The target is a dihydrodipicolinate synthase family protein from Bacillota.

Target sequence (its residues appear without a prefix): MSKNKTFKTIFPAIAVPFNEDYTINEPEFRKYINWIASIDGIDGVVCNGHTGEITALSREERKRVVEIVNEEAGDKLTIVSGVNSESTEDAIEMARDAKEAGANGILLMPPHMWLRFE

Starting antibody Fv (heavy chain H: and light chain L:, each numbered sequentially): VH: EVQLQQSGPGLVKPSQTLSLTCAISGDSISNKKAAWNWIRQSPSRGLEWLGRTSLRSEWNNDYAVSVKSRITINPDTSKNQFSLQLNSVTPEDTAVYYCARYGALGGGPNKRYYYYVWGQGTMVTVSS VL: QAVVTQPASVSGSPGQSITISCTGTSSDIILFPFVSWYQQHPGKAPKLIIYEVSKRPSGISYRFSGSKSGNTASLTISGLQAEDEANYYCSSGPRGRSFGGGTKVTVL

Co-folded model of the target and the binder:
Amino acid sequence: MSKNKTFKTIFPAIAVPFNEDYTINEPEFRKYINWIASIDGIDGVVCNGHTGEITALSREERKRVVEIVNEEAGDKLTIVSGVNSESTEDAIEMARDAKEAGANGILLMPPHMWLRFE
Amino acid sequence: EVQLQQSGPGLVKPSQTLSLTCAISGDSISNKKAAWNWIRQSPSRGLEWLGRTSLRSEWNNDYAVSVKSRITINPDTSKNQFSLQLNSVTPEDTAVYYCARYGALGGGPNKRYYYYVWGQGTMVTVSS
Amino acid sequence: QAVVTQPASVSGSPGQSITISCTGTSSDIILFPFVSWYQQHPGKAPKLIIYEVSKRPSGISYRFSGSKSGNTASLTISGLQAEDEANYYCSSGPRGRSFGGGTKVTVL
């Protein structure tokens, strides 16, 4: 059946697990990412999106999230990082951080379009 | 310098198992920044990815849907090599088989993956 | 998983420039992230010549250049030479699970 040659892809938004001291629980996060990467039909993920009250991550933590996803499944998943556009200057720096960490693109929030690094 | 050296028979009878081995030098099969692949090529199908093995949080195998029921790729950490087994072969499995490293070119900000290192290729004919 | 389409053949005369296209399908149109190009001479393994759309690995002639516009990546070979006669494959997406159908370049 030729329909299987043109899959519609799903990019789930992923949540970040935390330790009691509010640092990223990296071992649990890596297990979660590995599991997502094993699911047929998932070709990519959105990280650093709006996923709850505990998602107020610092700039360094948002970069670290992308780094972990890329280290764990960069050979398997397209990685899109959300960027909060508090200001144009902040958005540019966050986009640069995401690219350095291995993201394939960014999602400007609130999202009206997807951007890819060129 | 990373190099891949393939070995295995070039003639396999229908219904038997195709078995190939790829030895790695200059890198470790346990390198968490690489994935170790088998890719075959025939005139009718071009380059066809068959599957990979990789170590991340644990060993993971990933196989093409077209061969998933018949394929096994095993890492051998003590010998720094990985194997391909393809069961129940038919003449349509006749192809040149390559092993290939899928990984980054360097450790800088470029963290994307590519097939930079390939084995020399093994022509496998499936025939009575 | 990304599916890409290439022309079956392209030809040119020595010294000319030729361009090979690699176009993504609708199933991957949201993101066409990074494109790599592989050259393969008969009887040889494929060789990476372009990565990350437009970058060359060490040892690859600057006669090979890459670019991207929309959902189409292009490989350009300038100053075409006899040794450029080969098959050229593109690959897109982070998984490395698929290649284009290949383009045979003929030097006239």

All structures and binding changes described here are computational predictions, not laboratory observations.

Problem 1. L:Ile30, in CDR-L1, has no steady contact with the target. Could L:I30L cost the binder some of its grip?

Solution. No, the predicted grip tightens greatly, and this variant becomes the template, the design on which the next trial builds. The leucine makes no steady contact either, but the pose shifts. H:Ser57 gains packing against Arg30 and a hydrogen bond to Asn34, and H:Tyr113 reaches Gly74, while L:Pro94 leaves Thr78 and L:Arg95 stops packing against Asp43. The benefit is probably indirect, perhaps through the shape of the loop.

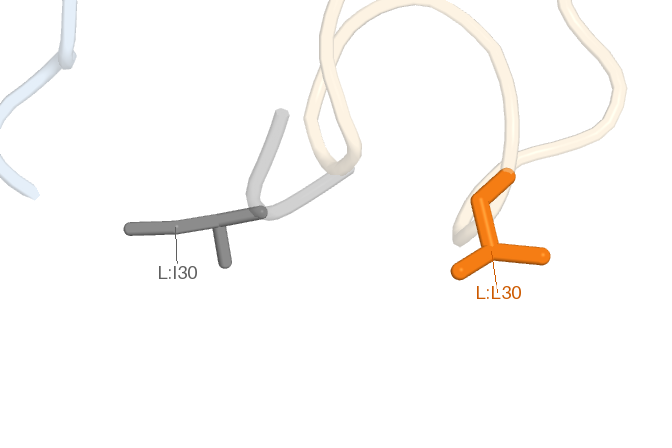
L:I30L with the old binder overlaid on the new pose, the old side chain gray and the new one orange; target residues are blue in close-ups, but none is near enough here. In every panel, a dashed line is a polar contact in that particular model; only those that persist from model to model count as bonds in the text.

Problem 2. H:Tyr113, in CDR-H3, rests against Gly74 and Asp75. Is there any binding penalty from H:Y113K?

Solution. Yes, a large predicted penalty, and the template stays. The variant cannot be placed on the target with confidence. Lysine might seem a natural partner for Asp75, but a thin, flexible chain probably cannot replace a broad ring lying against this loop.

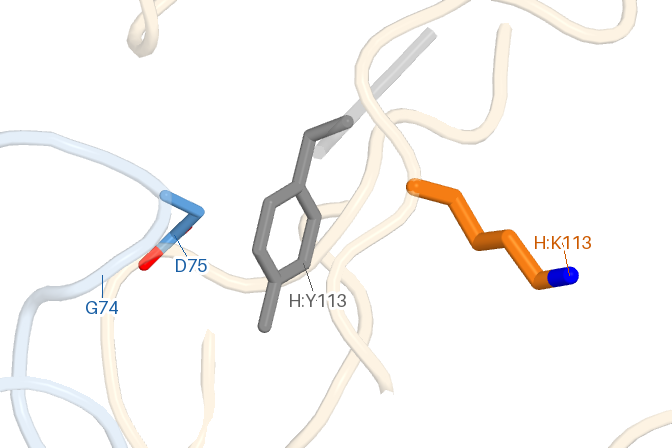
H:Y113K overlaid on the earlier pose, with Gly74 and Asp75.

Problem 3. L:Arg95, in CDR-L3, forms a salt bridge with Asp43, hydrogen-bonds to the backbone of Ala37, Ile42 and Lys76, and packs against Lys76. Would you expect L:R95M to help the binder engage the target?

Solution. No, it should severely hinder engagement, so it is dropped. No reliable pose emerges. Methionine keeps much of arginine's length but has neither its charge nor its hydrogen-bond donors, which this cluster of oxygen atoms appears to need.

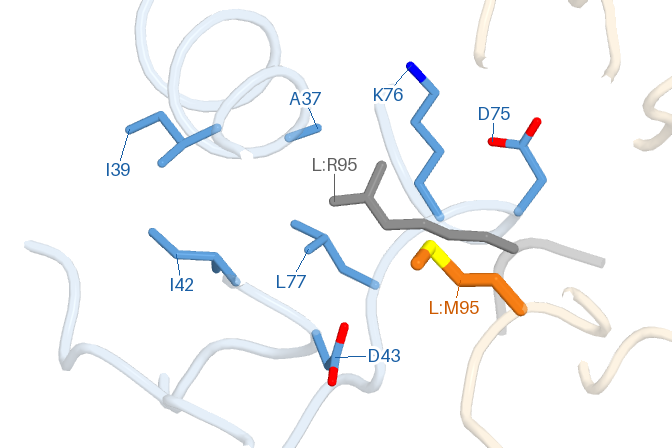
L:R95M among Ala37, Ile39, Ile42, Asp43, Asp75, Lys76 and Leu77.

Problem 4. H:Ser54, in CDR-H2, only grazes Lys76. Should the H:S54R variant bind worse than the template?

Solution. No, it is predicted to bind better and becomes the template. The arginine forms a salt bridge with Asp75, hydrogen-bonds to the Glu72 backbone and packs against Lys76. Meanwhile, H:Arg52 gives up its salt bridge and hydrogen bond to Asp75. The new contacts seem to outweigh both that loss and the nearby positive charge of Lys76.

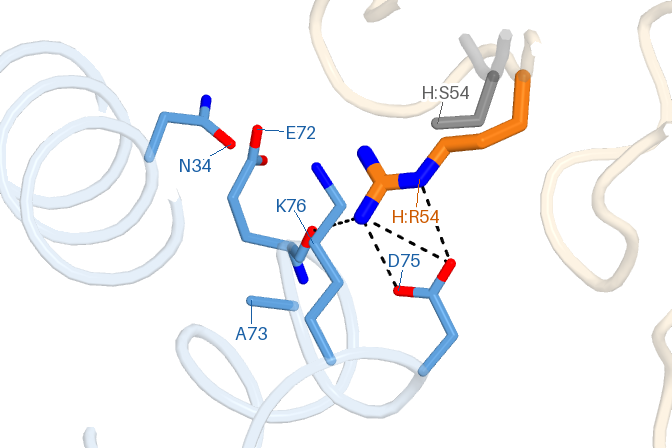
H:S54R with Asn34, Glu72, Ala73, Asp75 and Lys76.

Problem 5. H:Lys111, in CDR-H3, makes only glancing contact with Asn104. Does H:K111E disrupt association with the target?

Solution. Yes, predicted association is badly disrupted, and the lysine stays. The variant's pose is uncertain, and losing so faint a contact hardly explains that. Reversing the charge may repel acidic target residues near the loop, such as Glu100, or change how the loop folds.

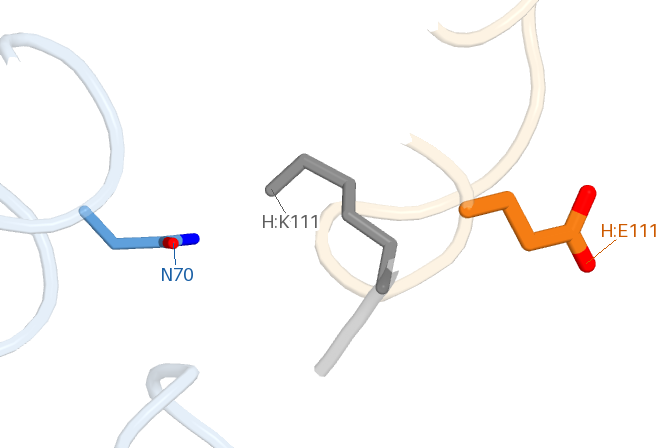
H:K111E near Asn70.

Problem 6. L:Phe34, in CDR-L1, packs against Thr78 and Asn104. Does L:F34L make the binder bind better?

Solution. No, predicted binding is far worse, and the template is unchanged. Leucine just brushes Asn104, and the pose moves. H:Arg52 recovers its bonds to Asp75 and H:Glu58 meets Asn34, but H:Pro109 loses Asn70 and Glu100, and L:Pro94 loses Lys76. A shorter, branched side chain apparently cannot cover the surface that an aromatic ring does.

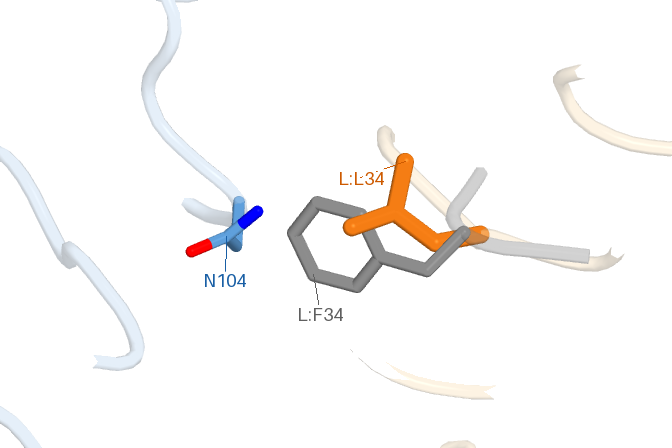
L:F34L and Asn104, with the old binder overlaid on the new pose.

Problem 7. L:Phe32, also in CDR-L1, lies against Phe11, Thr78 and Asn104. Could L:F32Q loosen the binder's grip?

Solution. Yes, the modelled grip loosens drastically, so the mutation is discarded. No trustworthy pose is found. The patch around Phe11 probably needs a large nonpolar partner, and glutamine offers a polar amide that is costly to bury.

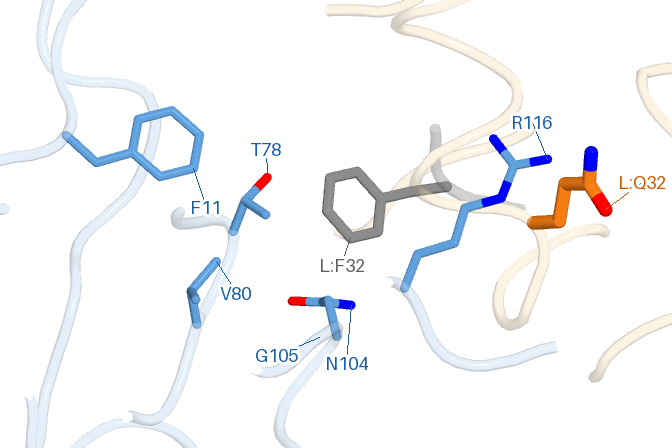
L:F32Q with Phe11, Thr78, Val80, Asn104, Gly105 and Arg116.

Problem 8. In the present template, which carries H:S54R, H:Tyr113 still lies on Gly74 and Asp75. Does H:Y113K bring a binding penalty in this setting?

Solution. Yes, the predicted penalty is again large, and the tyrosine stays. Once more the variant has no dependable pose. The arginine added near Asp75 does not rescue it, consistent with the ring supplying packing that positive charge cannot replace.

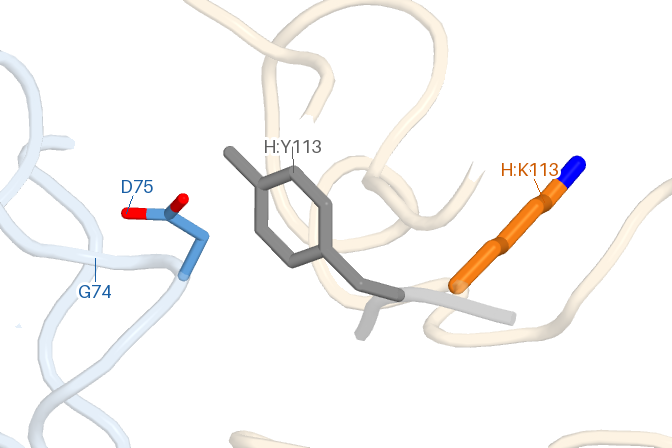
H:Y113K beside Gly74 and Asp75, overlaid on the earlier pose.

Problem 9. H:Asn60, in CDR-H2, lightly touches Asn34 and Lys76. Would you expect H:N60D to help engagement?

Solution. No, it should hinder engagement greatly, and it is not kept. The model cannot settle on a pose. Aspartate is nearly the same shape as asparagine, so its charge is the likely cause, despite the nearby Lys76. It may sit poorly in a loop facing Glu72 and Asp75, though the contacts do not establish this.

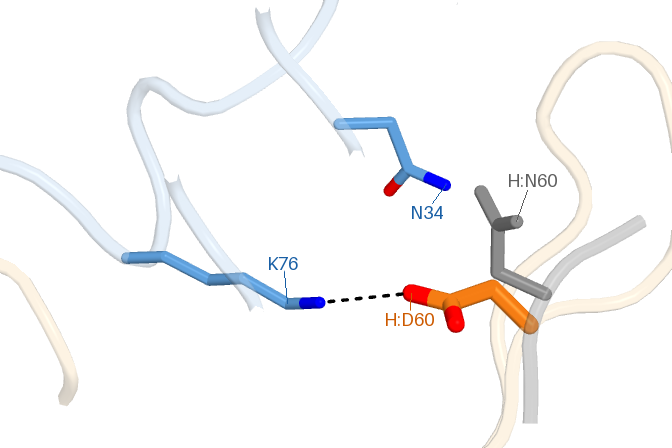
H:N60D with Asn34 and Lys76.

Problem 10. L:Ile29, in CDR-L1, makes no lasting contact with the target. Should the L:I29V variant bind worse than the template?

Solution. No, it is expected to bind better and becomes the template. Valine also stays clear of the target, but its neighbor L:Asp28 gains a hydrogen bond to the Thr9 backbone, and H:Pro109 gains packing against Ala101. Removing a methyl group may let CDR-L1 settle more favorably.

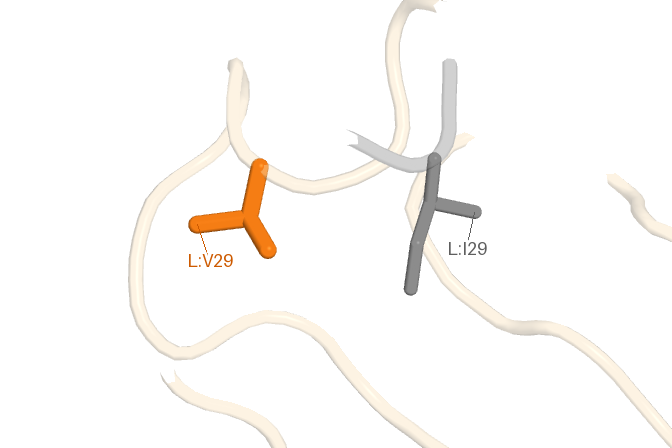
L:I29V with the old binder overlaid on the new pose and no target residue close enough to draw.

Problem 11. H:Arg56, in CDR-H2, packs against Glu72 and forms a salt bridge with Asp75. Does H:R56H disrupt association?

Solution. Yes, the computed association suffers severely, and the arginine is retained. The variant has no convincing placement. Histidine is shorter and mostly uncharged at neutral pH, so it probably cannot reach and pair with this acidic patch.

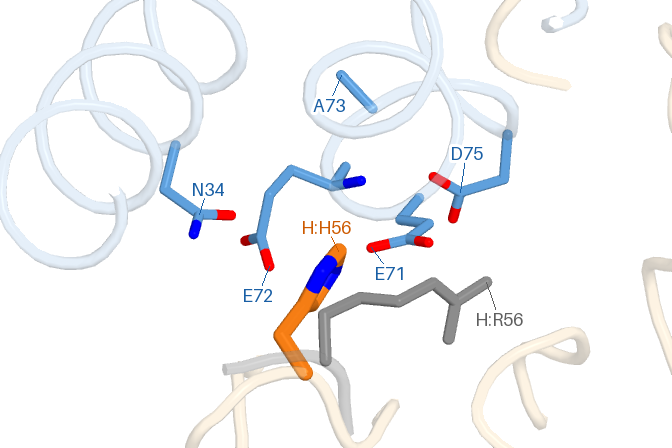
H:R56H with Asn34, Glu71, Glu72, Ala73 and Asp75.

Problem 12. H:Asn60 still sits at the margin of Asn34 and Lys76. Does H:N60T improve binding?

Solution. No, predicted binding stays about the same, and the template stands. Threonine skims the same residues. Taken with H:N60D, this suggests that the amide is dispensable, and that a small neutral side chain is tolerated where a negative one is not.

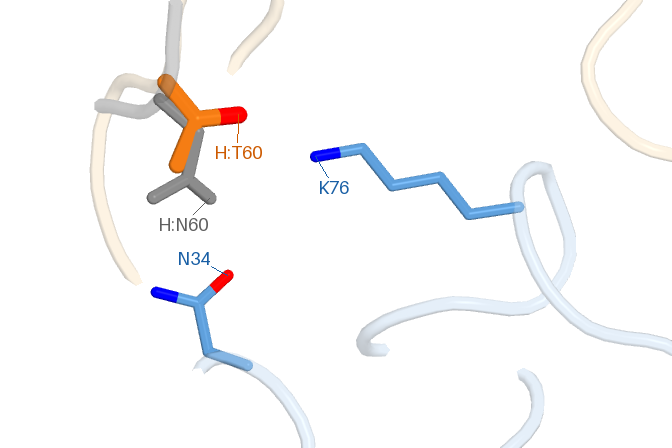
H:N60T with Asn34 and Lys76.

Problem 13. H:Tyr102, in CDR-H3, packs against Asp75. Could H:Y102V cost the binder some grip?

Solution. Yes, the predicted grip is much looser, and the mutation is set aside. Valine has no steady target contact, and the pose shifts. H:Arg54 moves away from Lys76, H:Asp62 trades its salt bridge with Lys76 for simple packing, and L:Pro94 picks up Asn104. The tyrosine's reach probably helps seat this target loop for the surrounding residues.

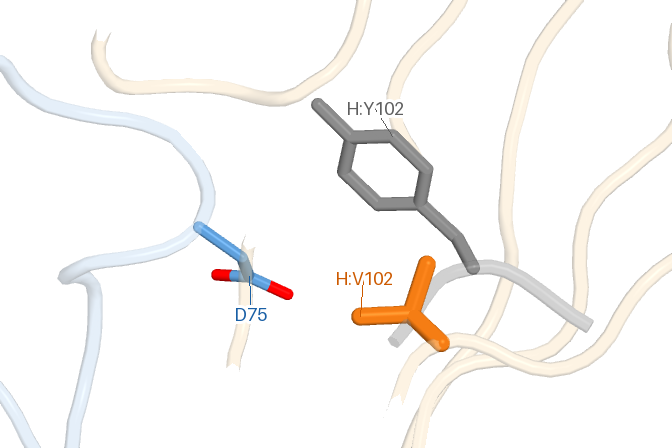
H:Y102V beside Asp75.

Problem 14. L:Phe34 continues to rest on Thr78 and Asn104. Is there any binding penalty from L:F34Y?

Solution. None is predicted, and no bonus either, so the template keeps phenylalanine. Tyrosine hydrogen-bonds to Thr78 and Asn104, but H:Pro109 loses Ala101 and H:Arg112 loses its bond to the Gly74 backbone. Gains and losses may cancel. Given the leucine result, the aromatic ring seems to be what matters.

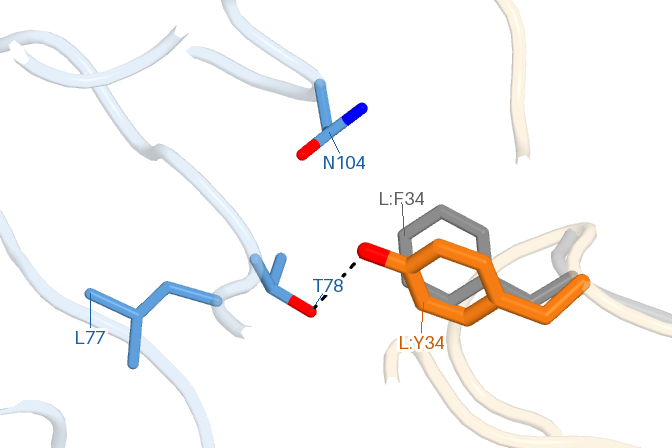
L:F34Y with Leu77, Thr78 and Asn104.

Problem 15. H:Tyr116, in CDR-H3, has no stable contact with the target. Would you expect H:Y116D to help engagement?

Solution. No, predicted engagement is essentially unaffected, and the template remains. The aspartate makes no steady contact either. H:Asn110 gains a hydrogen bond to the Ala103 backbone, while H:Arg54 loses its packing on Lys76, H:Ser57 its bond to Asn34 and H:Pro109 its contact with Ala101. Negative charge seems tolerable at this distance from the target.

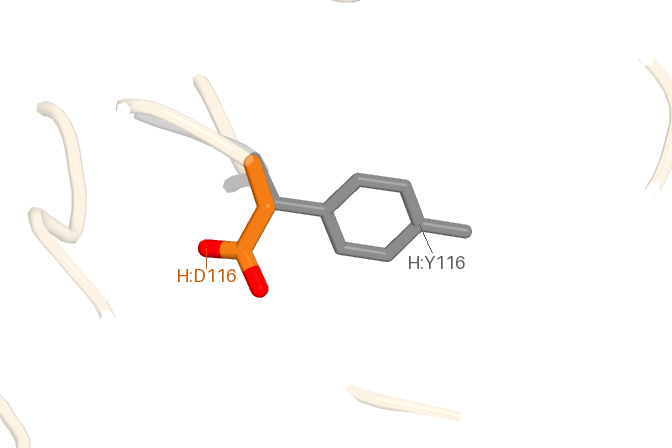
H:Y116D, with no target residue near enough to draw.

Problem 16. H:Ile29, in CDR-H1, does not steadily touch the target. Should the H:I29V variant bind worse than the template?

Solution. No, it should bind about the same, and it is not carried forward. Valine likewise makes no steady contact. The same substitution helps in CDR-L1, perhaps because that loop meets the target and this one does not.

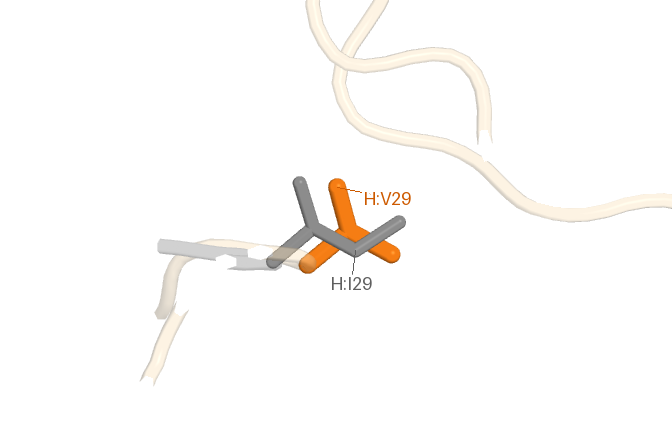
H:I29V, with no target residue close enough to show.

Problem 17. L:Phe32 now packs against Phe11, Thr78, Val80 and Asn104. Does L:F32S disrupt association?

Solution. Yes, predicted association is heavily disrupted, and phenylalanine stays. The pose can no longer be assigned with confidence. Both small serine and longer glutamine fare poorly here, which points to a need for nonpolar bulk against Phe11 and Val80.

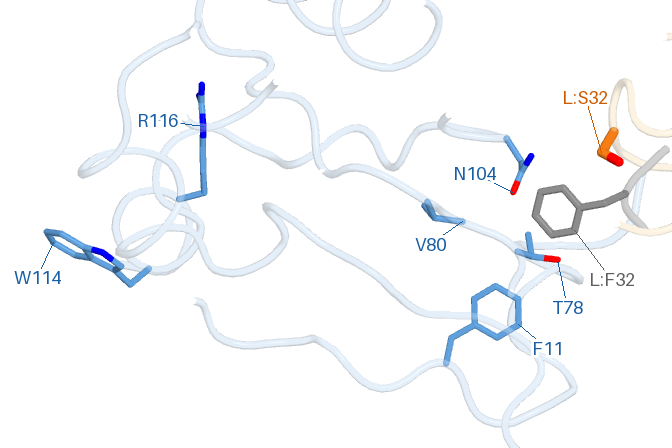
L:F32S with Phe11, Thr78, Val80, Asn104, Trp114 and Arg116.

The best design is the template from trial 10, carrying L:I30L, H:S54R and L:I29V. It is predicted to bind far better than the starting antibody, with a confidently modelled interface.

Final sequence: VH: EVQLQQSGPGLVKPSQTLSLTCAISGDSISNKKAAWNWIRQSPSRGLEWLGRTRLRSEWNNDYAVSVKSRITINPDTSKNQFSLQLNSVTPEDTAVYYCARYGALGGGPNKRYYYYVWGQGTMVTVSS VL: QAVVTQPASVSGSPGQSITISCTGTSSDVLLFPFVSWYQQHPGKAPKLIIYEVSKRPSGISYRFSGSKSGNTASLTISGLQAEDEANYYCSSGPRGRSFGGGTKVTVL

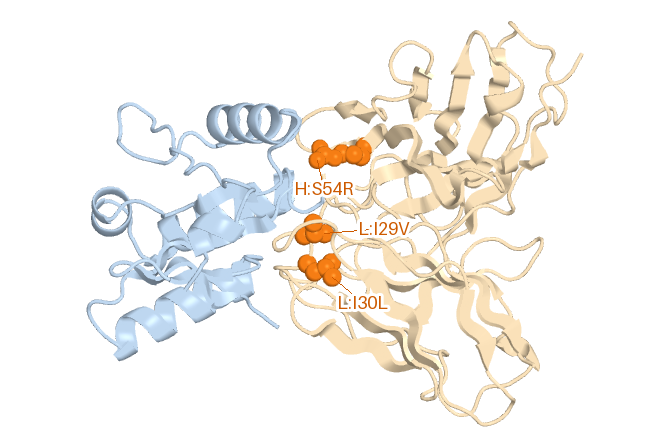
The final complex, with the target pale blue, the binder pale orange and the side chains that differ from the start as orange spheres.

The predictions favor a binder that meets the target's Glu72 to Lys76 stretch with both long cations and aromatic rings: H:Arg54 and H:Arg56 pair with Asp75, while H:Tyr102 and H:Tyr113 pack against it. They also favor L:Arg95, whose charge and hydrogen-bond donors suit Asp43 and the nearby backbone. The surface formed by Phe11, Thr78, Val80 and Asn104 calls for phenylalanine at L:32 and either phenylalanine or tyrosine at L:34. Behind these contacts, L:Val29 and L:Leu30 appear to help indirectly.

The predictions argue against replacing the contacting rings with smaller or non-aromatic side chains, removing the positive charge at H:56 or L:95, and putting an acid at H:60 or H:111, even though those last positions scarcely touch the target.